# Side-chain changes in a nanobody designed against a DUF3303 domain

The target is a DUF3303 domain-containing protein from Sulfolobaceae.

Target sequence: MKVIVIHQWEDNQKDAVNNFFTQLIDMTKQKKLPKGMKLEKISIANDSKIAICEWDVDNLDLLMQAAKQFNISWKITPIVPQTLYEHKSFF

Starting nanobody, numbered sequentially along the chain: EVQLVESGGGLVQAGGSLRLSCAASGSTFGIYSMGWYRQAPGKQRVVVASIELFGDTTYSNSVKGRFTISRDNAKNTVYLQMNSLKPEDTAVYYCWLEDVRGKDYWGQGTQVTVSS

Predicted complex (target, then binder):
């Protein structure tokens, strides 16, 4: 299932956020994420202090239990999206 | 650099319990696995239990059902609850960490002695 996680931080949390994303990318490359979790994309807007992670997971509870292990101190918002419109003209 | 501090070892009667703790400090970024090894006199150091960042645990057959490993990621601390202790559990217990890239870190060890 597709899950979007929105990260929002304050200036004093910037280093912790950077360390988290570095660790998350490293774990993805080393194939050390839990079975049934796939990180598909991270998009970051540093000026807005927002990042968006796109996940393919077996269930939301698996993702949320894994997220607890990172001891995240900034706001995270999980979203289970429904497609309202998609332009399907892909290369 | 990572520093490991073990505590909770000592002398206990057979059938008793001990709780080991190991706190990591310093550059603890990227720690993935935590656990315990033990070395009895004249023996090789062997795995007792390990726990991964997301909670998956592994136990040696000799301790299954008697020992419980846990971790507190906020404190970078791993615990080993040792119940129903036997004289054959007598060893030096070493805290062990592994980062996501496979680099190992070792504690200095804590003595556990189980008397009959």
């Amino acid at each position: 299932m597709k899950v979007i996680v929105i990260h929002q931080w304050e200036d004093n949390q910037k280093d912790a956020v950077n360390n988290f994303f570095t660790q998350l990318i490293d774990m993805t490359k080393q194939k050390k994420l839990p079975k049934g979790m796939k990180l598909e994309k991270i998009s970051i807007a540093n000026d807005s202090k927002i990042a968006i992670c796109e996940w393919d997971v077996d269930n939301l509870d698996l993702l949320m239990q894994a997220a607890k292990q990172f001891n995240i101190s900034w706001k995270i918002t999980p979203i289970v999206p429904q497609t309202l419109y998609e332009h399907k003209s892909f290369f | 650099e990572v520093q490991l501090v073990e505590s909770g070892g000592g002398l206990v009667q057979a059938g008793g319990s001990l709780r080991l703790s190991c706190a990591a400090s310093g550059s603890t970024f990227g720690i993935y696995s935590m656990g315990w090894y033990r070395q009895a006199p004249g023996k090789q150091r062997v795995v007792v239990a390990s726990i991964e960042l997301f909670g998956d645990t592994t136990y040696s057959n000799s301790v299954k059902g008697r020992f419980t490993i846990s971790r507190d990621n906020a404190k970078n601390t791993v615990y080993l609850q040792m119940n129903s202790l036997k004289p054959e559990d007598t060893a030096v217990y070493y805290c062990w960490l592994e980062d996501v890239r496979g680099k190992d870190y070792w504690g200095q060890g804590t003595q556990v002695t189980v008397s009959s």

All structures and binding outcomes below are computational estimates, and none has been measured.

Variant 1. The starting nanobody is changed from F to L at position 29, in CDR1, and from L to S at position 53, in CDR2. The pair is predicted to impair binding, and the variant cannot be placed reliably on the target. In the starting design, F29 rests against target N19 and T22, while L53 meets target M27, Q69 and F70. Both replacements are smaller, and serine puts a hydroxyl beside largely nonpolar partners. Lost packing is a plausible cause, though either change could be responsible. The starting design remains the parent, the best design so far and the basis for each comparison.

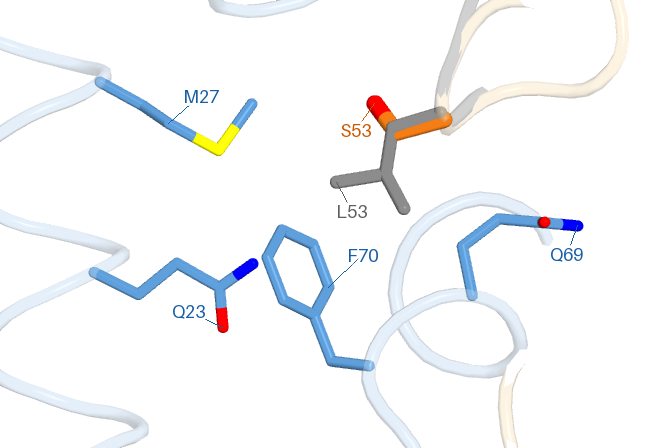
L to S at position 53 near target Q23, M27, Q69 and F70, with the old side chain in gray, the new one in orange and target residues in blue. Each close-up shows one of several predicted models, with close polar atoms joined by dashes; some don't hold up in repeat predictions, and the text doesn't count them.

Variant 2. A change from D to T at position 99, in CDR3, is predicted to improve binding. Neither residue keeps a steady contact with the target, so the contacts do not explain the gain. Removing a negative charge and adding a branched side chain might affect the loop that presents nanobody V100 and R101, but this is conjecture. The variant becomes the parent.

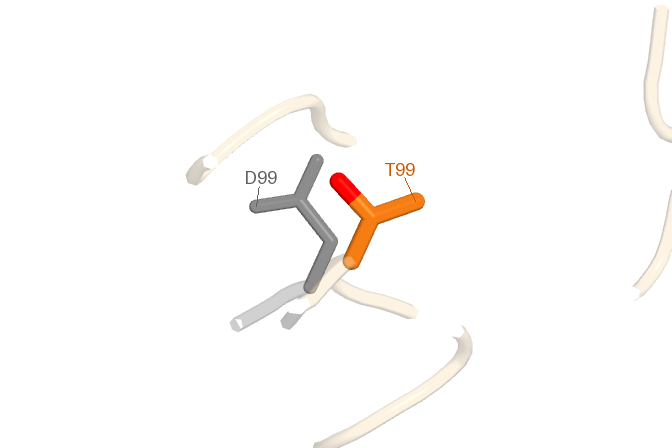
D to T at position 99, with no target residue close enough to be drawn.

Variant 3. This variant combines F to I at position 54, in CDR2, with R to Y at position 101, in CDR3. Predicted binding is severely impaired, and no dependable model of the complex emerges. The parent's F54 has the widest reach of any interface residue, touching target M27, L33, P34, A66, Q69 and F70, and R101 forms a salt bridge with target D26. Isoleucine lacks the broad, flat ring, and tyrosine lacks the positive charge. Either loss could matter, and neither change is kept.

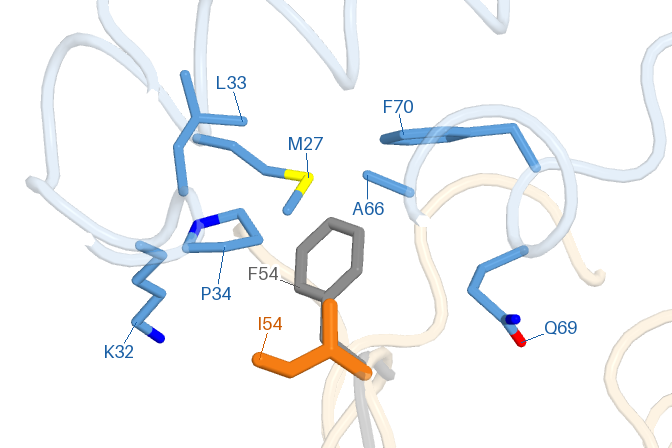
F to I at position 54, laid onto the parent's pose, with target M27, K32, L33, P34, A66, Q69 and F70.

Variant 4. Changing F to Y at position 29 together with F to L at position 54 is also predicted to impair binding strongly. The variant's placement is uncertain, so its contacts are unknown. Tyrosine adds a hydroxyl to a ring that lies against target N19 in the parent, while leucine offers less surface to the mostly hydrophobic patch around nanobody position 54. This variant alone cannot separate the two effects, and the parent stands.

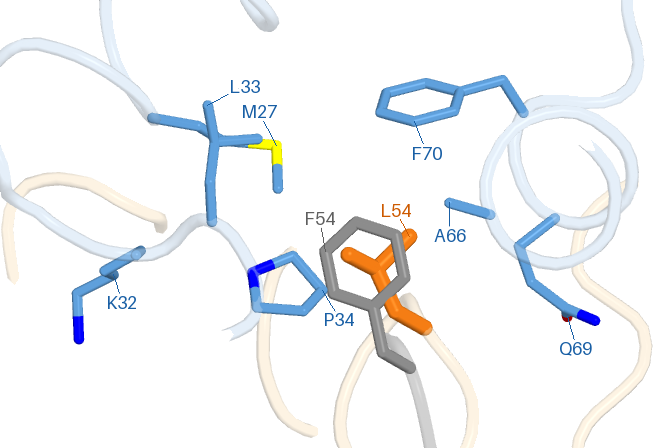
F to L at position 54 among target M27, K32, L33, P34, A66, Q69 and F70.

Variant 5. With V to A at position 100, in CDR3, binding is predicted to be impaired. The parent's V100 leans against target D26 and M27, and its backbone forms a hydrogen bond with target Q30. Alanine retains that backbone but lacks two methyl groups, and the complex is no longer modelled with confidence. The position probably needs enough side chain to reach the target helix. Valine stays.

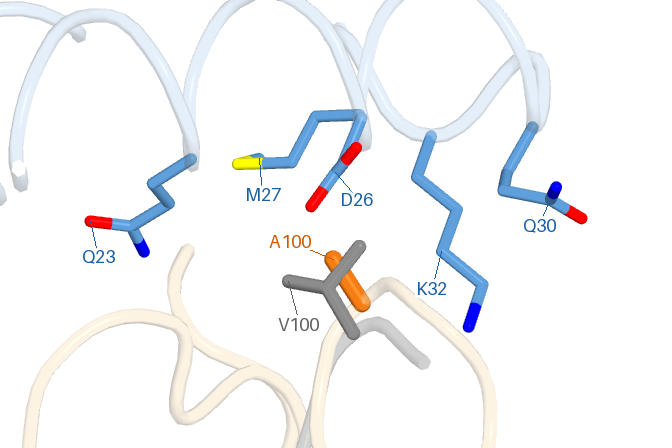
V to A at position 100 beside target Q23, D26, M27, Q30 and K32.

Variant 6. The change is L to F at position 53, and it is predicted to improve binding substantially. Phenylalanine meets the same target residues as leucine: M27, Q69 and F70. Its larger ring presumably covers them more fully, and both methionine and another aromatic ring are favorable partners for it. In the framework, nanobody A74 gains contact with target N71, while nanobody N73 loses a backbone hydrogen bond to that residue. F53 joins T99 in the new parent.

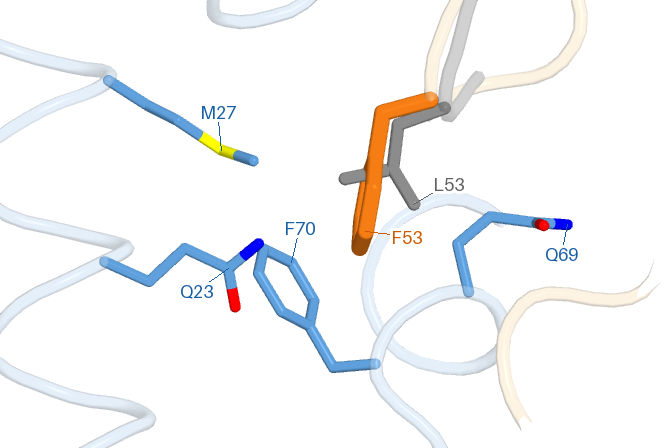
L to F at position 53 with target Q23, M27, Q69 and F70.

Variant 7. Substituting E to S at position 98, in CDR3, is predicted to impair binding sharply. E98 only grazes target K32, and the serine variant has no reliable docked structure. So slight a contact does not account for a loss of this size. The glutamate may attract the lysine at a distance or help shape CDR3, but neither role is established. E98 is retained.

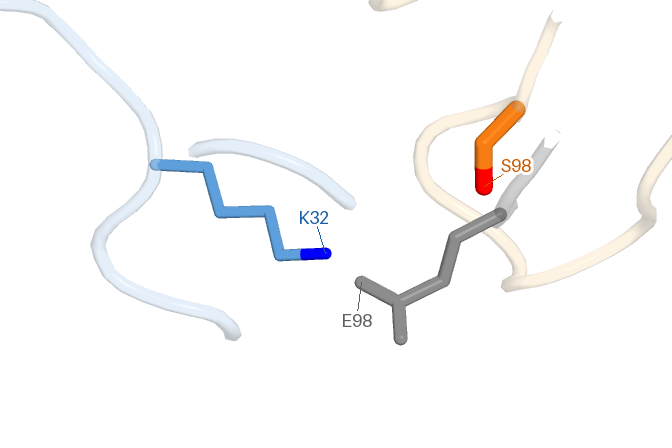
E to S at position 98 near target K32.

Variant 8. Here F to L at position 54 is made alone. A large impairment of binding is predicted, again without a trustworthy placement on the target. Leucine is hydrophobic too, so the patch formed by target M27, L33, P34, A66, Q69 and F70 appears to need the size or flat shape of the ring as well. This change could by itself account for variant 4, which leaves the effect of tyrosine at nanobody position 29 unknown. The parent keeps F54.

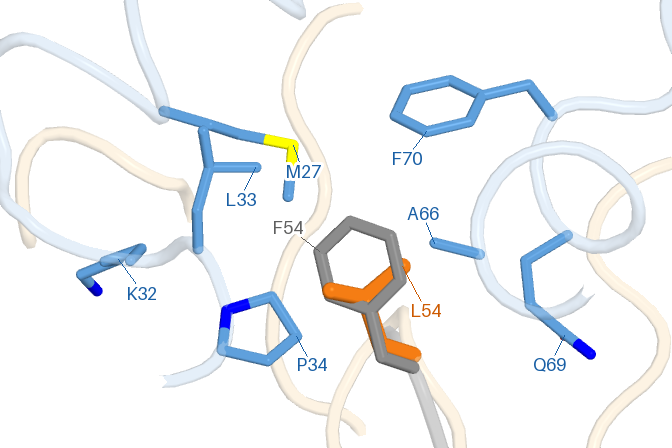
The single change of F to L at position 54, with target M27, K32, L33, P34, A66, Q69 and F70.

Variant 9. Going from Y to W at position 32, in CDR1, leaves predicted binding essentially unchanged. Tyrosine lies against target M27 and K32 and forms a hydrogen bond with the backbone of K32. Tryptophan keeps both packing contacts without that bond, and nanobody A74 no longer touches target N71. The hydrogen bond therefore seems dispensable, or the larger ring makes up for it. With no clear gain, the change is not adopted.

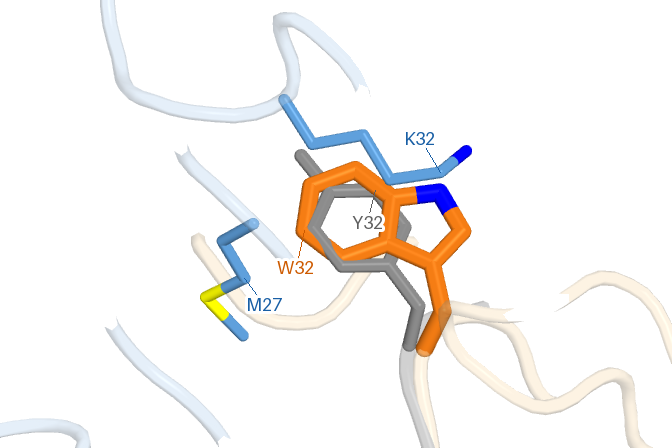
Y to W at position 32 beside target M27 and K32.

Variant 10. Two adjacent CDR2 residues change, F to L at position 53 and F to H at position 54. Together they are predicted to impair binding greatly, and the modelled arrangement becomes unreliable. In the parent, the two rings share target M27, Q69 and F70. Leucine reverses the favorable change of variant 6, while histidine brings a smaller, more polar ring to a largely nonpolar surface. Both may contribute, but histidine's share cannot be isolated. Both phenylalanines stay.

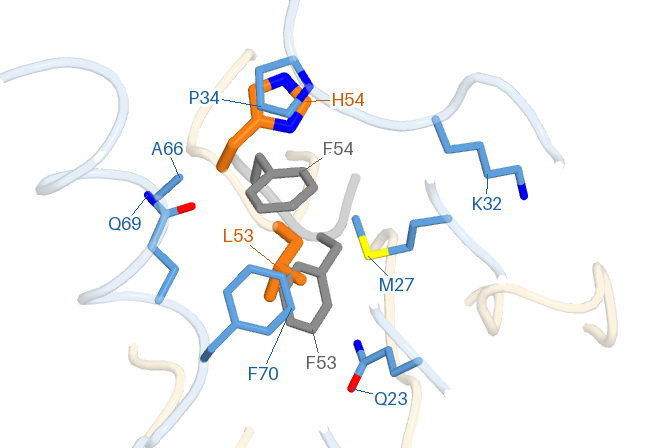
F to L at position 53 and F to H at position 54, with target Q23, M27, K32, P34, A66, Q69 and F70.

Variant 11. The R to F change at position 101 is predicted to impair binding. Phenylalanine still reaches the target, lying against D26 and Q30, but it cannot form arginine's salt bridge with D26. A nonpolar ring is apparently a poor substitute for a complementary charge on this polar stretch of helix. R101 is kept.

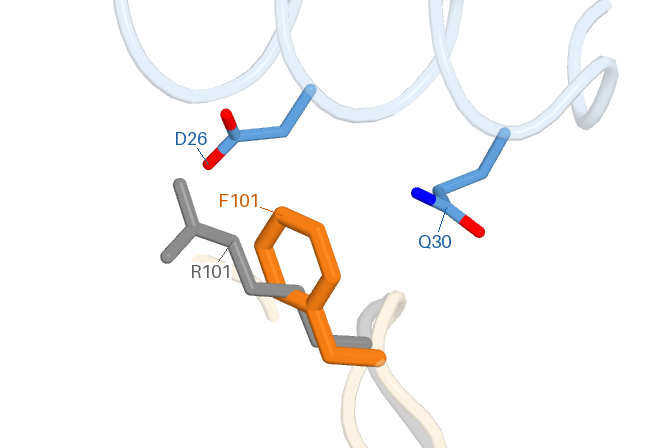
R to F at position 101 next to target D26 and Q30.

Variant 12. For F to V at position 53, the prediction is strongly impaired binding. Valine makes only marginal contact with target M27 and Q69 and no longer reaches F70. Nanobody A74 also loses contact with target N71, and a new backbone hydrogen bond between nanobody V100 and target K32 does not make up the difference. Phenylalanine fares better here than either leucine or valine, which suggests that the site rewards size and reach. The parent is unchanged.

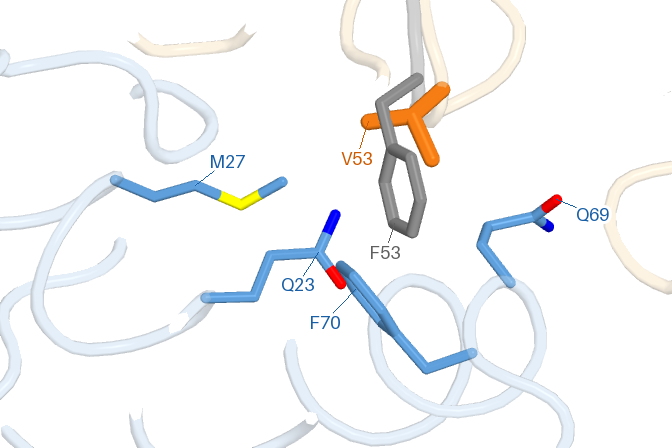
F to V at position 53 with target Q23, M27, Q69 and F70.

Variant 13. Y to E at position 32 is paired with R to I at position 101. Binding is predicted to be heavily impaired. Glutamate still touches target K32, but it forms no salt bridge there and loses tyrosine's contact with M27 and its hydrogen bond to the K32 backbone. Isoleucine only brushes target D26, where arginine made a salt bridge. Nanobody F29 also loses its contacts with target T22 and Q23. Variant 11 suggests that losing arginine explains part of the result, but the shares are unknown, and both changes are dropped.

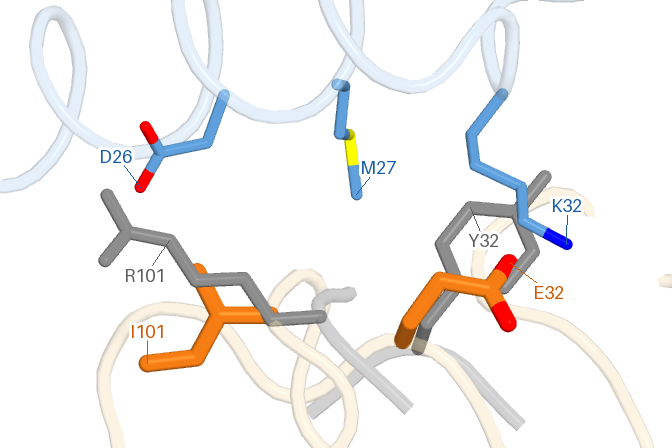
Y to E at position 32 and R to I at position 101, with target D26, M27 and K32.

Variant 14. The changes are Y to F at position 32 and V to T at position 100, and the combination is predicted to improve binding. F32 stays against target K32, giving up the backbone hydrogen bond and the contact with M27. Threonine is close to valine in shape but carries a hydroxyl. It forms a hydrogen bond with target D26 and touches Q30 and K32, though no longer M27. Elsewhere, nanobody F29 gains target D26 and loses N19, F53 gains Q23, R101 gains Q30, and N73 loses a hydrogen bond to Q69. The new bond to D26 is a plausible source of the gain, but neither change is tested alone. Both pass into the new parent.

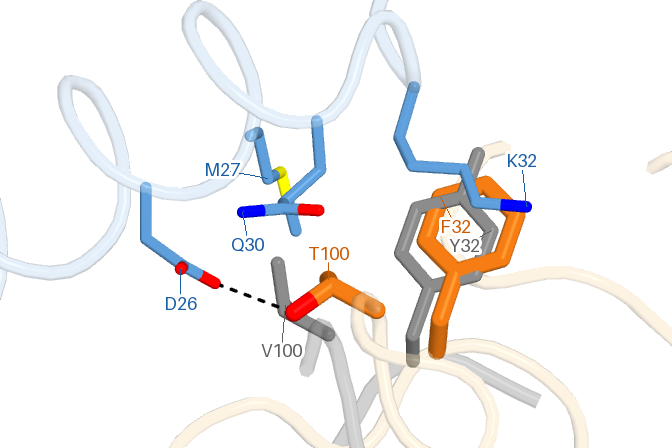
Y to F at position 32 and V to T at position 100, with target D26, M27, Q30 and K32.

Variant 15. A change from F to L at position 32 is predicted to impair binding markedly. Leucine still touches target K32, but contacts shift around it. Nanobody T100 loses its hydrogen bond to target D26 and gains a backbone one to Q30. Nanobody F29 moves from target D26 back to N19, F53 loses Q23, and N73 regains its bond to Q69. An aromatic ring at nanobody position 32 may suit the long lysine side chain better and help hold the neighboring loops in place. F32 is retained.

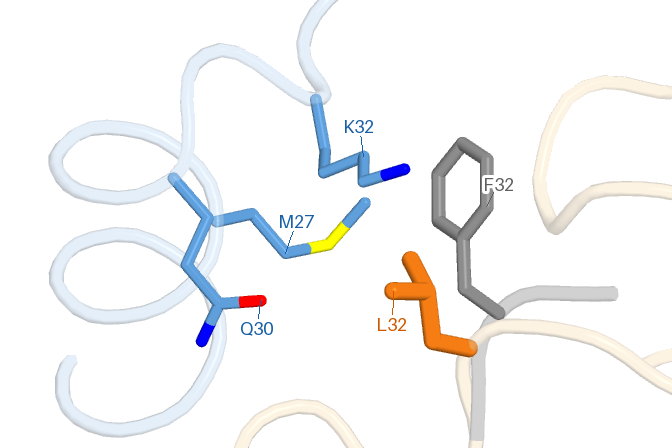
F to L at position 32 near target M27, Q30 and K32.

Variant 16. With F to W at position 53, predicted binding stays about the same. Tryptophan contacts the same target residues as phenylalanine, Q23, M27, Q69 and F70, and nanobody N73 recovers a hydrogen bond to Q69. The site seems to accommodate the larger ring without rewarding it, and the parent keeps F53.

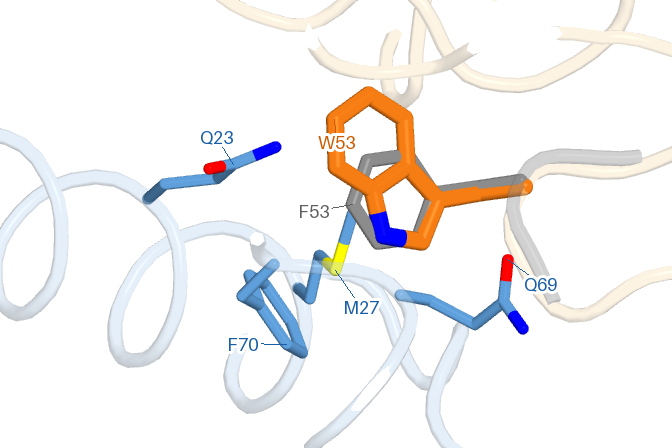
F to W at position 53 with target Q23, M27, Q69 and F70.

The best design overall is variant 14, which carries Y to F at position 32, L to F at position 53, D to T at position 99 and V to T at position 100. Its interface is modelled with confidence, and it is predicted to bind far better than the starting nanobody.

Final sequence: EVQLVESGGGLVQAGGSLRLSCAASGSTFGIFSMGWYRQAPGKQRVVVASIEFFGDTTYSNSVKGRFTISRDNAKNTVYLQMNSLKPEDTAVYYCWLETTRGKDYWGQGTQVTVSS

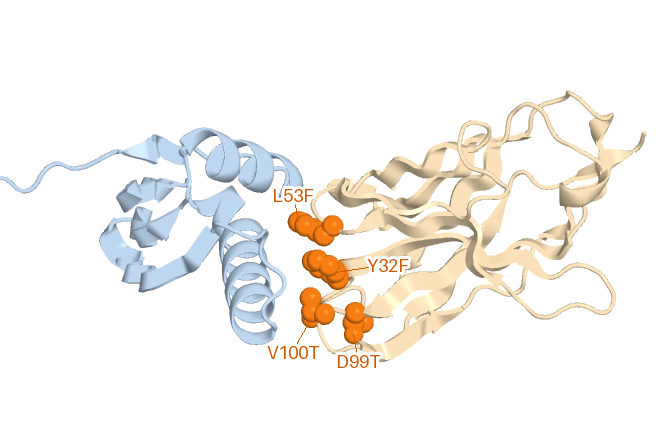
The whole final complex, with the target in pale blue, the nanobody in pale orange and the side chains that differ from the start as orange spheres.

Against this target, the predictions favor two adjacent aromatic residues in CDR2, covering the surface around target M27, Q69 and F70. Phenylalanine is preferred at nanobody position 54, where it also reaches target L33, P34 and A66, and either phenylalanine or tryptophan suits position 53. A further ring at nanobody position 32 lies against target K32 and does not need a hydroxyl. Target D26 is best met by polar partners: arginine at nanobody position 101 and, on evidence from a paired change, threonine at position 100. Nanobody F29 and framework residues N73 and A74 add contacts whose separate value is untested.

The predictions argue against aliphatic replacements for the rings at nanobody positions 32, 53 and 54, against shrinking position 100 to alanine, and against removing the charge at position 101. They also favor keeping E98 and using threonine rather than aspartate at position 99, although these residues have little or no contact with the target.